# Substitutions in a minibinder against cyclic pyranopterin monophosphate synthase

The target is bacterial cyclic pyranopterin monophosphate synthase.

Target sequence: MSKLSHFDQDGQAHMVSVSDKADSHRKAIAGGTIHMLPDTLALIQQGNSKKGDVLGVARIAAIQAAKRCADLIPLCHPIALSHVSVDFAMDTKLNCIHCSVTVECTGKTGVEMEALTATSVALLTIYDMCKAVDRGMTISDIGLQEKLGGKSGHWKAKK

Starting binder sequence: MPSYFDALADLISKSEGGSEEARRAAVERLRRLGEKLEALSRDDDPEVREEANALSDKIFRYAEVLARVPSVEEFAEYVRRN

Predicted structure:
């Protein structure tokens, strides 16, 4: 643990013990979009479970990706996540699926990369499962939407 | 009601080079997916366990039907009924 010098108003140094950062609640929301043919979207919509066959598998893959982010992204540290949720919204006007991943933890570092990685893997899983009927699907607009906590505080992407 | 399995049946029936080879490959792919999901049924998160269990059971059931039925058309009929 490094010690920081602190100067009073007269410029005299005094030694201040550097305490570890206190844990804080951290939250990040990332999103992204996969575009497809109308028939492909209809196929995904009509898988009749509450969670859908395709979207259910994608949700599980995303949660696993969030937990394994440090295994994949070399500069990430392992983080114990307290919450991962994955939401999908289908847009029949634009023939796409929007994915939104929320990740939370209590800790000393943010969870932006966990949310981004989970979002990416969710969309890749949709692509992999449906590529036989629609190889032309494209993924776009993967990005951080919002973060809370830590030294930098609240951040929200411009809409 | 069409689903991922309906689309799979259609793809197999339209396969160039032989529907039996496409069917066997689809069975193998479904079995692999089921195995991956089954491994995740031991996840620490109970919501992941419950969802992974439900999905793996369904995937294995449909893979078994696809492997056993005399034709892809009979698989498609099974999917529509279930």
């Amino acid at each position: 643990m490094s010690k920081l010098s602190h100067f009073d108003q007269d410029g005299q140094a005094h030694m201040v013990s550097v305490s570890d950062k206190a844990d804080s609640h951290r939250k990040a929301i990332a999103g992204g979009t996969i575009h497809m043919l109308p028939d492909t979207l209809a196929l995904i919509q009509q898988g009749n479970s509450k969670k859908g066959d395709v979207l259910g598998v994608a949700r599980i893959a995303a949660i696993q990706a969030a937990k394994r982010c440090a295994d994949l992204i070399p500069l990430c540290h392992p983080i114990a996540l307290s919450h991962v949720s994955v939401d999908f919204a289908m847009d029949t006007k634009l023939n796409c699926i929007h994915c939104s991943v929320t990740v939370e933890c209590t800790g000393k570092t943010g969870v932006e990369m966990e949310a981004l990685t989970a979002t990416s893997v969710a969309l890749l899983t949709i692509y992999d499962m449906c590529k036989a009927v629609d190889r032309g699907m494209t993924i776009s607009d993967i990005g951080l939407q919002e973060k809370l906590g830590g030294k930098s505080g609240h951040w929200k992407a411009k809409k | 009601m069409p689903s991922y399995f309906d689309a799979l049946a259609d793809l197999i029936s339209k396969s160039e080079g032989g529907s039996e080879e496409a069917r066997r490959a689809a069975v193998e792919r479904l079995r692999r997916l089921g195995e991956k999901l089954e491994a995740l049924s031991r996840d620490d998160d109970p919501e992941v366990r419950e969802e992974a269990n439900a999905l793996s059971d369904k995937i294995f059931r449909y893979a078994e039907v696809l492997a056993r039925v005399p034709s892809v058309e009979e698989f498609a009929e099974y999917v529509r009924r279930n």

All structures and binding effects here are predicted rather than measured, and may be mistaken.

1. The binder receives R29→L and K58→Y. R29, in helix 2, forms a salt bridge with target D128 and a hydrogen bond to its backbone, while K58, in helix 3, packs against target D53 and pairs with its charge. The prediction is a large regression from the starting design. No reliable bound structure emerges. Each substitution removes a positive charge facing an aspartate, a plausible cost, though their shares cannot be separated.

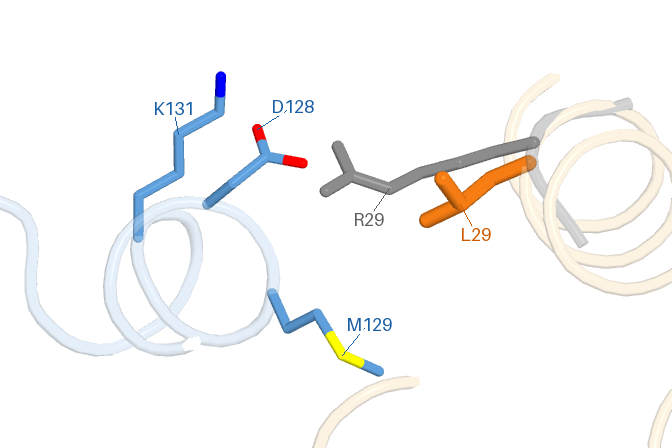
R29→L, overlaid on the earlier pose near target D128, M129 and K131, with the old side chain gray, the new one orange and target residues blue. Here and below, any dashes link polar atoms that lie close in one sampled model; only those that persist from model to model count as bonds in the text.

2. R29→F alone replaces the binder arginine that engages target D128. For this variant, we would expect weaker binding than for the starting design. Its placement on the target is uncertain. Phenylalanine keeps bulk but offers neither charge nor a side-chain hydrogen-bond donor, which suggests that arginine's polar chemistry matters here.

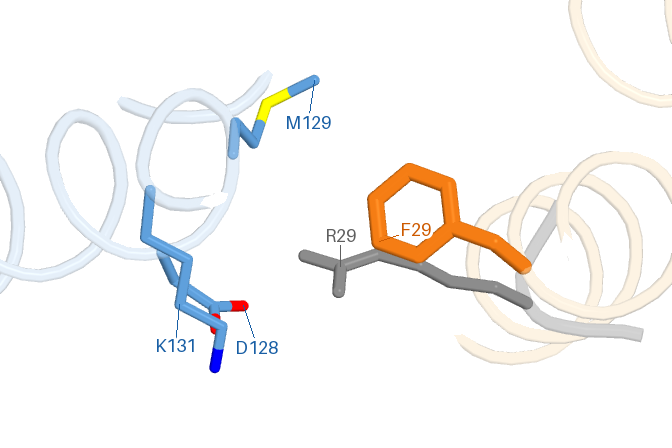
R29→F beside target D128, M129 and K131.

3. This candidate combines Y4→L and L37→D. Binder Y4, in helix 1, rests against target V54 and M129, and L37, in helix 2, grazes target V57 and I60. The pair appears detrimental to predicted binding. The complex cannot be modelled with confidence. Losing the aromatic ring could loosen packing, and a carboxylate is poorly suited to hydrocarbon neighbors; either might be responsible.

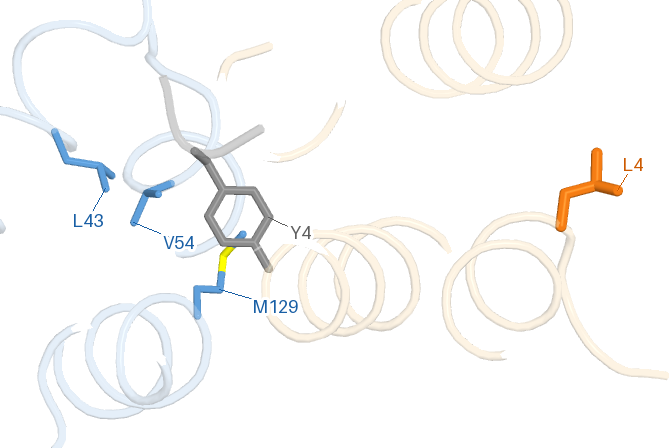
Y4→L, overlaid on the earlier pose near target L43, V54 and M129.

4. Y4→V accompanies L33→V. Binder Y4 lies on target V54 and M129, while L33, in helix 2, lightly brushes target V57 and M129. The computed result is a step back from the starting design. No dependable pose is found. Both side chains shrink, perhaps leaving this nonpolar patch underfilled, and valine also favors helices less than leucine does.

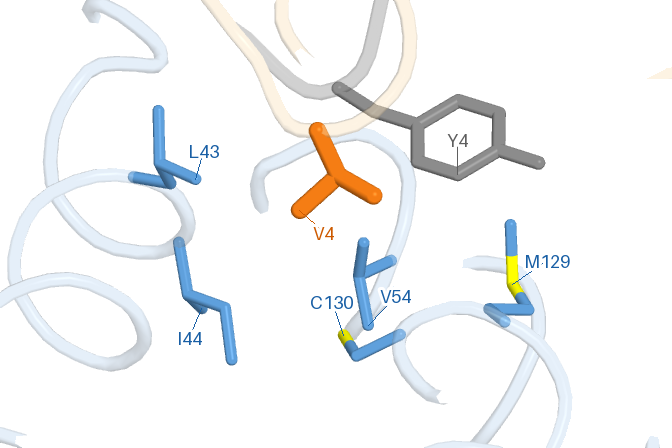
Y4→V among target L43, I44, V54, M129 and C130.

5. E51→K reverses a charge in binder helix 3, where the glutamate forms a salt bridge with target R59 and packs against target I60. We would expect this variant to bind more weakly than the starting design. The binding geometry is unresolved, but repulsion between the new lysine and target R59 is a likely cause.

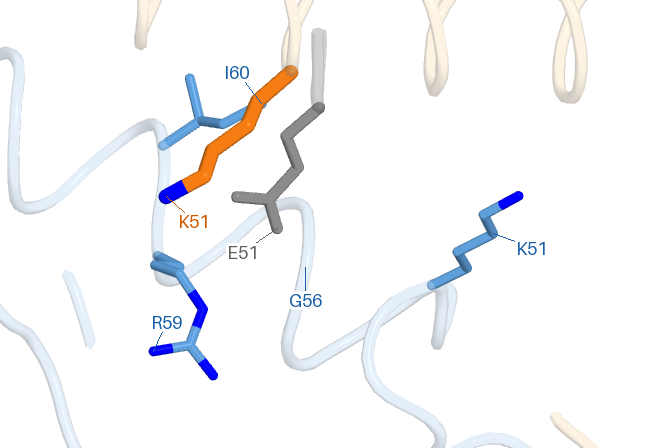
Binder E51→K near target K51, G56, R59 and I60.

6. M1→Q changes the binder's first residue, which makes only glancing contact with target Q46. The substitution appears beneficial to predicted binding, and the candidate becomes the best design so far. Q1 just reaches target A42, while binder A7 loses its packing against target L43. These contacts do not explain the gain.

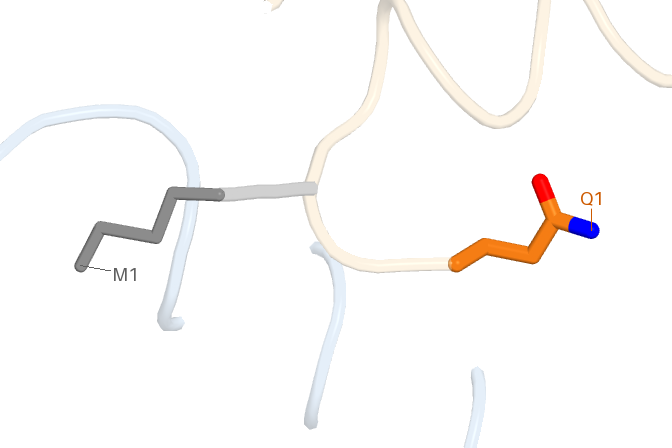
M1→Q, with the old binder overlaid on the new pose and no target residue near enough to be drawn.

7. E51→Q neutralizes the binder glutamate that pairs with target R59 and lies against target I60. The prediction is a regression from the best design so far. Q51 hydrogen-bonds to R59 and still packs against I60. Binder Y4 gains a hydrogen bond to the backbone of target M129, but binder L40 loses its packing on I60. Glutamine may retain the cost of shielding a polar group from water without the reward of a salt bridge.

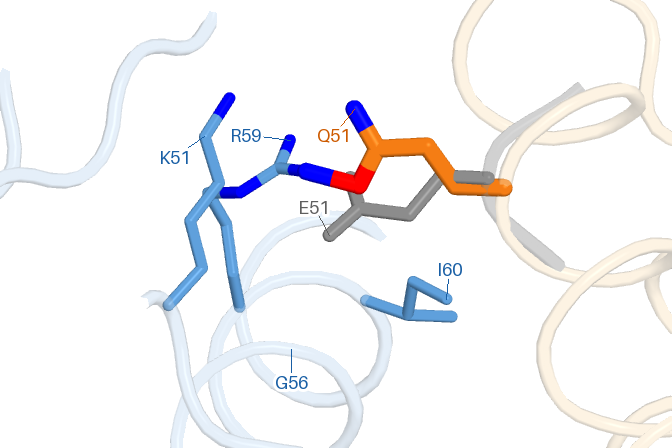
Binder E51→Q beside target K51, G56, R59 and I60.

8. P2→K alters the binder's N-terminal loop, where proline skims target A42, L43 and Q46. We would expect binding on par with the best design so far, and the substitution is not kept. Lysine makes the same faint contacts, apparently finding no partner for its charge.

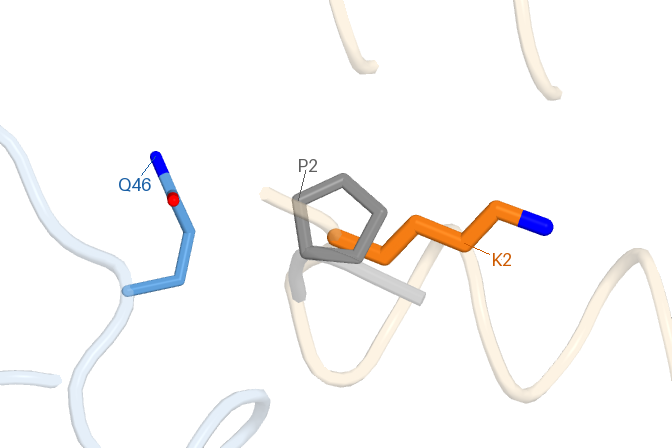
P2→K near target Q46.

9. A7→M is paired with R29→D. Binder A7, in helix 1, sits at the edge of target L43 and V133; R29 binds target D128 but also lies near the like charge of target K131. Together they appear detrimental to predicted binding. M7 packs against target L43, C130 and V133, whereas D29 holds no lasting contact. Exchanging the bonds to D128 for possible repulsion probably outweighs the added packing, although methionine is not tested alone.

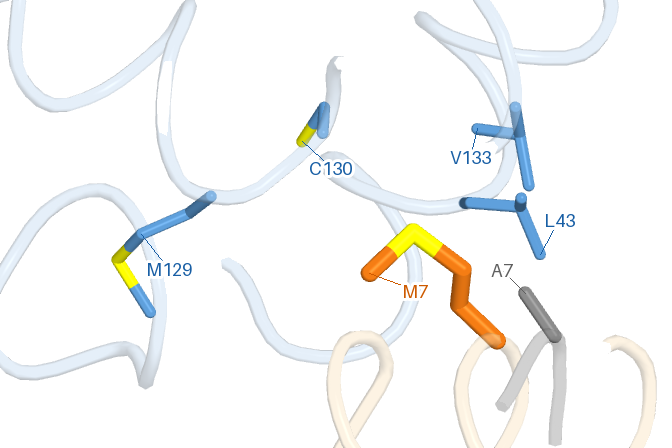
A7→M among target L43, M129, C130 and V133.

10. The binder takes Y4→F and K58→F. Y4 packs against target V54 and M129, and K58 forms a salt bridge with target D53. The computed outcome is a large regression from the best design so far. No trustworthy pose results. As in candidate 1, an aromatic ring replaces the charge facing D53, a plausible shared cause, though losing the Y4 hydroxyl may contribute.

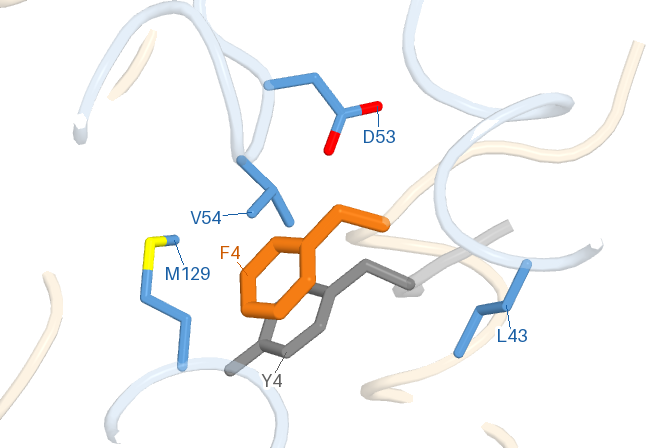
Y4→F near target L43, D53, V54 and M129.

11. F5→V and L55→V come together. Binder F5, in helix 1, makes marginal contact with target D53, while L55, in helix 3, lies against target G56 and V57. We would expect much weaker binding than for the best design so far. The model gives no clear docking arrangement. Glycine leaves room on the target helix that leucine can fill and valine may not, but the loss of the F5 ring could also matter.

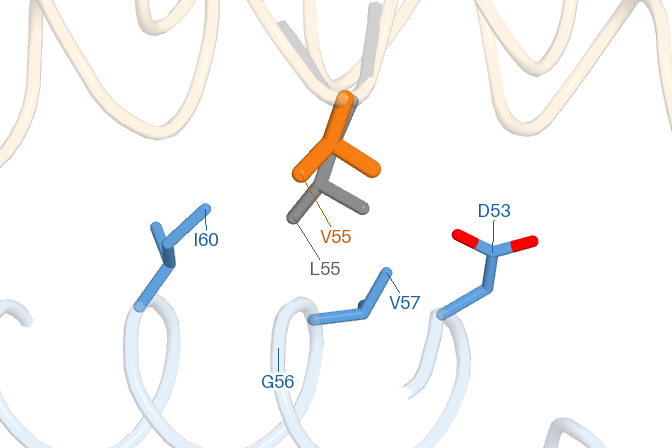
L55→V facing target D53, G56, V57 and I60.

12. This candidate combines P2→K, F5→Y and K58→R. Binder P2 skims target A42, L43 and Q46, F5 grazes target D53, and K58 packs against and forms a salt bridge with D53. The combination appears beneficial to predicted binding, and all three are carried forward. Y5 packs against and hydrogen-bonds to D53, R58 preserves the salt bridge, and K2 remains peripheral. Binder L55 now also packs against D53, and Y4 bonds to the backbone of target M129. Since P2→K alone made little difference, fuller engagement of D53 is the likelier explanation, though Y5 and R58 cannot be credited separately.

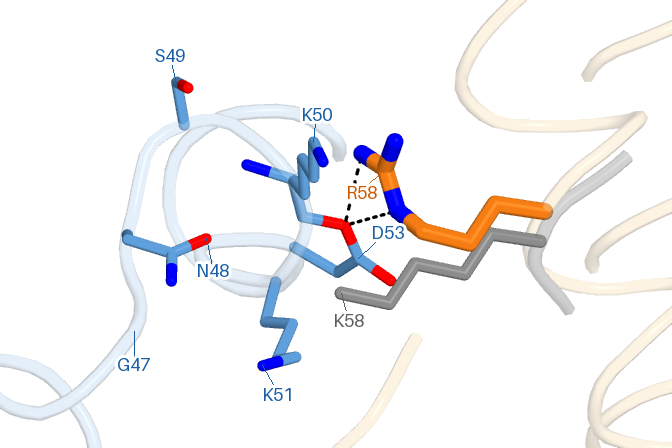
K58→R beside target D53 and the stretch from G47 to K51.

13. A7→G is made with S19→I. In the best design so far, binder A7 packs against target L43, while S19, in helix 2, has no sustained target contact. The prediction is an improvement, and both substitutions are kept. G7 only brushes target L43 and V133, and I19 stays off the interface. Binder L55 gains packing against target V57, while Y4 loses its hydrogen bond to target M129. The contacts offer no clear reason for the gain.

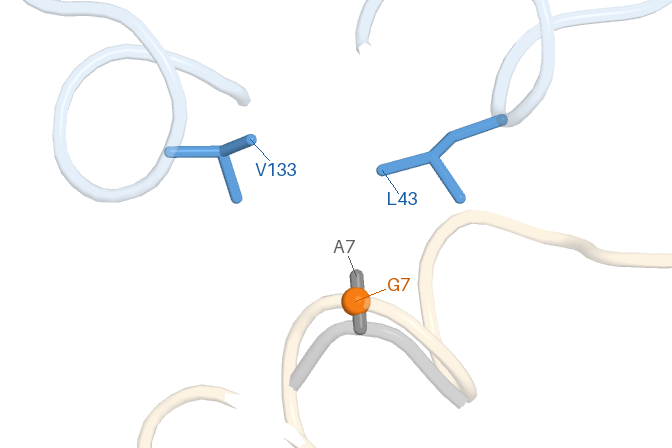
A7→G near target L43 and V133.

14. The binder receives L40→R and A52→L. L40, in helix 2, rests on target Q64, and A52, in helix 3, just reaches target I60. We would expect far weaker binding than for the best design so far. No convincing complex is obtained. Arginine adds positive charge near a target helix bearing K67 and R68, and leucine may crowd I60; either could disturb the fit.

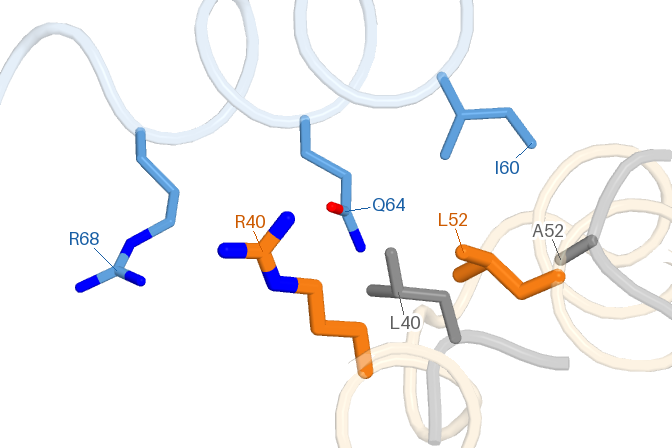
L40→R and A52→L near target I60, Q64 and R68.

15. R29→Y, L37→W and V48→S are introduced together. Binder R29 hydrogen-bonds to the backbone of target D128, L37 packs against target I60, and V48, in helix 3, against target I63. The set appears strongly detrimental to predicted binding. The pose is again uncertain. Losing the arginine, forcing a large ring against I60 and withdrawing nonpolar contact from I63 are all possible causes.

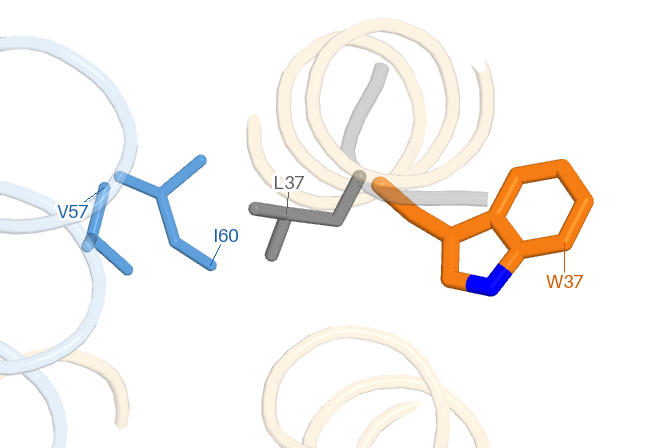
L37→W, overlaid on the earlier pose near target V57 and I60.

16. E51→L accompanies Y62→F. Binder E51 pairs with target R59 and packs against target I60, while Y62 lies against target K50. The computed result is an improvement on the best design so far, and both are retained. L51 packs against R59 and I60, and F62 keeps the K50 contact. Binder R29 regains its salt bridge with target D128, L55 adds packing on I60, and R58 on target S49. Leucine may repay the lost salt bridge by covering I60 and the hydrocarbon portion of R59, which the more polar glutamine and lysine would do less well. Its effect is not isolated from Y62→F.

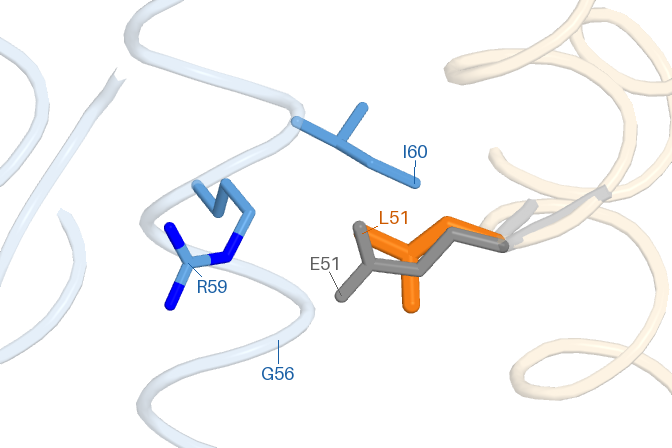
E51→L beside target G56, R59 and I60.

Candidate 16 is the best design overall, with a confidently modelled interface and predicted binding far better than the starting design's. It carries M1→Q, P2→K, F5→Y, A7→G, S19→I, E51→L, K58→R and Y62→F.

Final binder sequence: QKSYYDGLADLISKSEGGIEEARRAAVERLRRLGEKLEALSRDDDPEVRELANALSDRIFRFAEVLARVPSVEEFAEYVRRN

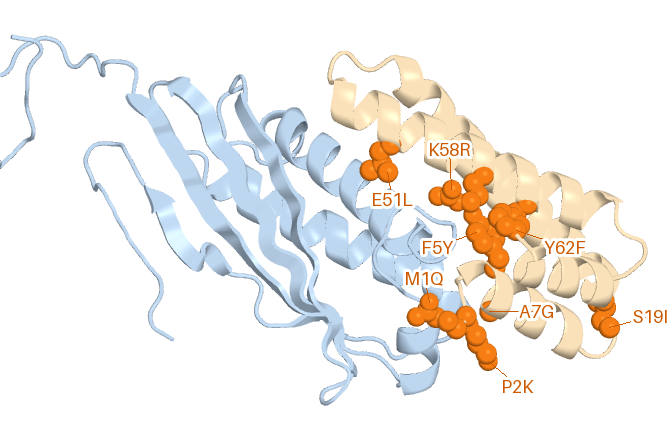
The final complex, with the target pale blue, the binder pale orange and side chains that differ from the start shown as orange spheres.

The predictions favor a nonpolar center flanked by matched charges. Binder L33, L37, V48, L51 and L55 cover the target helix along G56, V57, I60 and I63, with L40 on target Q64. Binder Y4 supplies an aromatic ring against target V54 and M129, and L11 meets target A132 and V133. Around this center, the favored arrangement places arginine at binder position 29 for target D128, and a positive residue at 58 with a hydrogen-bonding tyrosine at 5 for target D53. Binder D43 and D45 pair with target K67 and F62 lies on target K50, while position 2 accepts proline or lysine.

The clearest things to avoid, on these predictions, are replacing binder R29 and putting lysine or glutamine at position 51, where glutamate or leucine is favored. Evidence from combined substitutions also argues, less directly, against aromatic rings at 58, smaller side chains at 4, 5, 33, 48 and 55, charge at 37 or 40, and extra bulk at 37 or 52.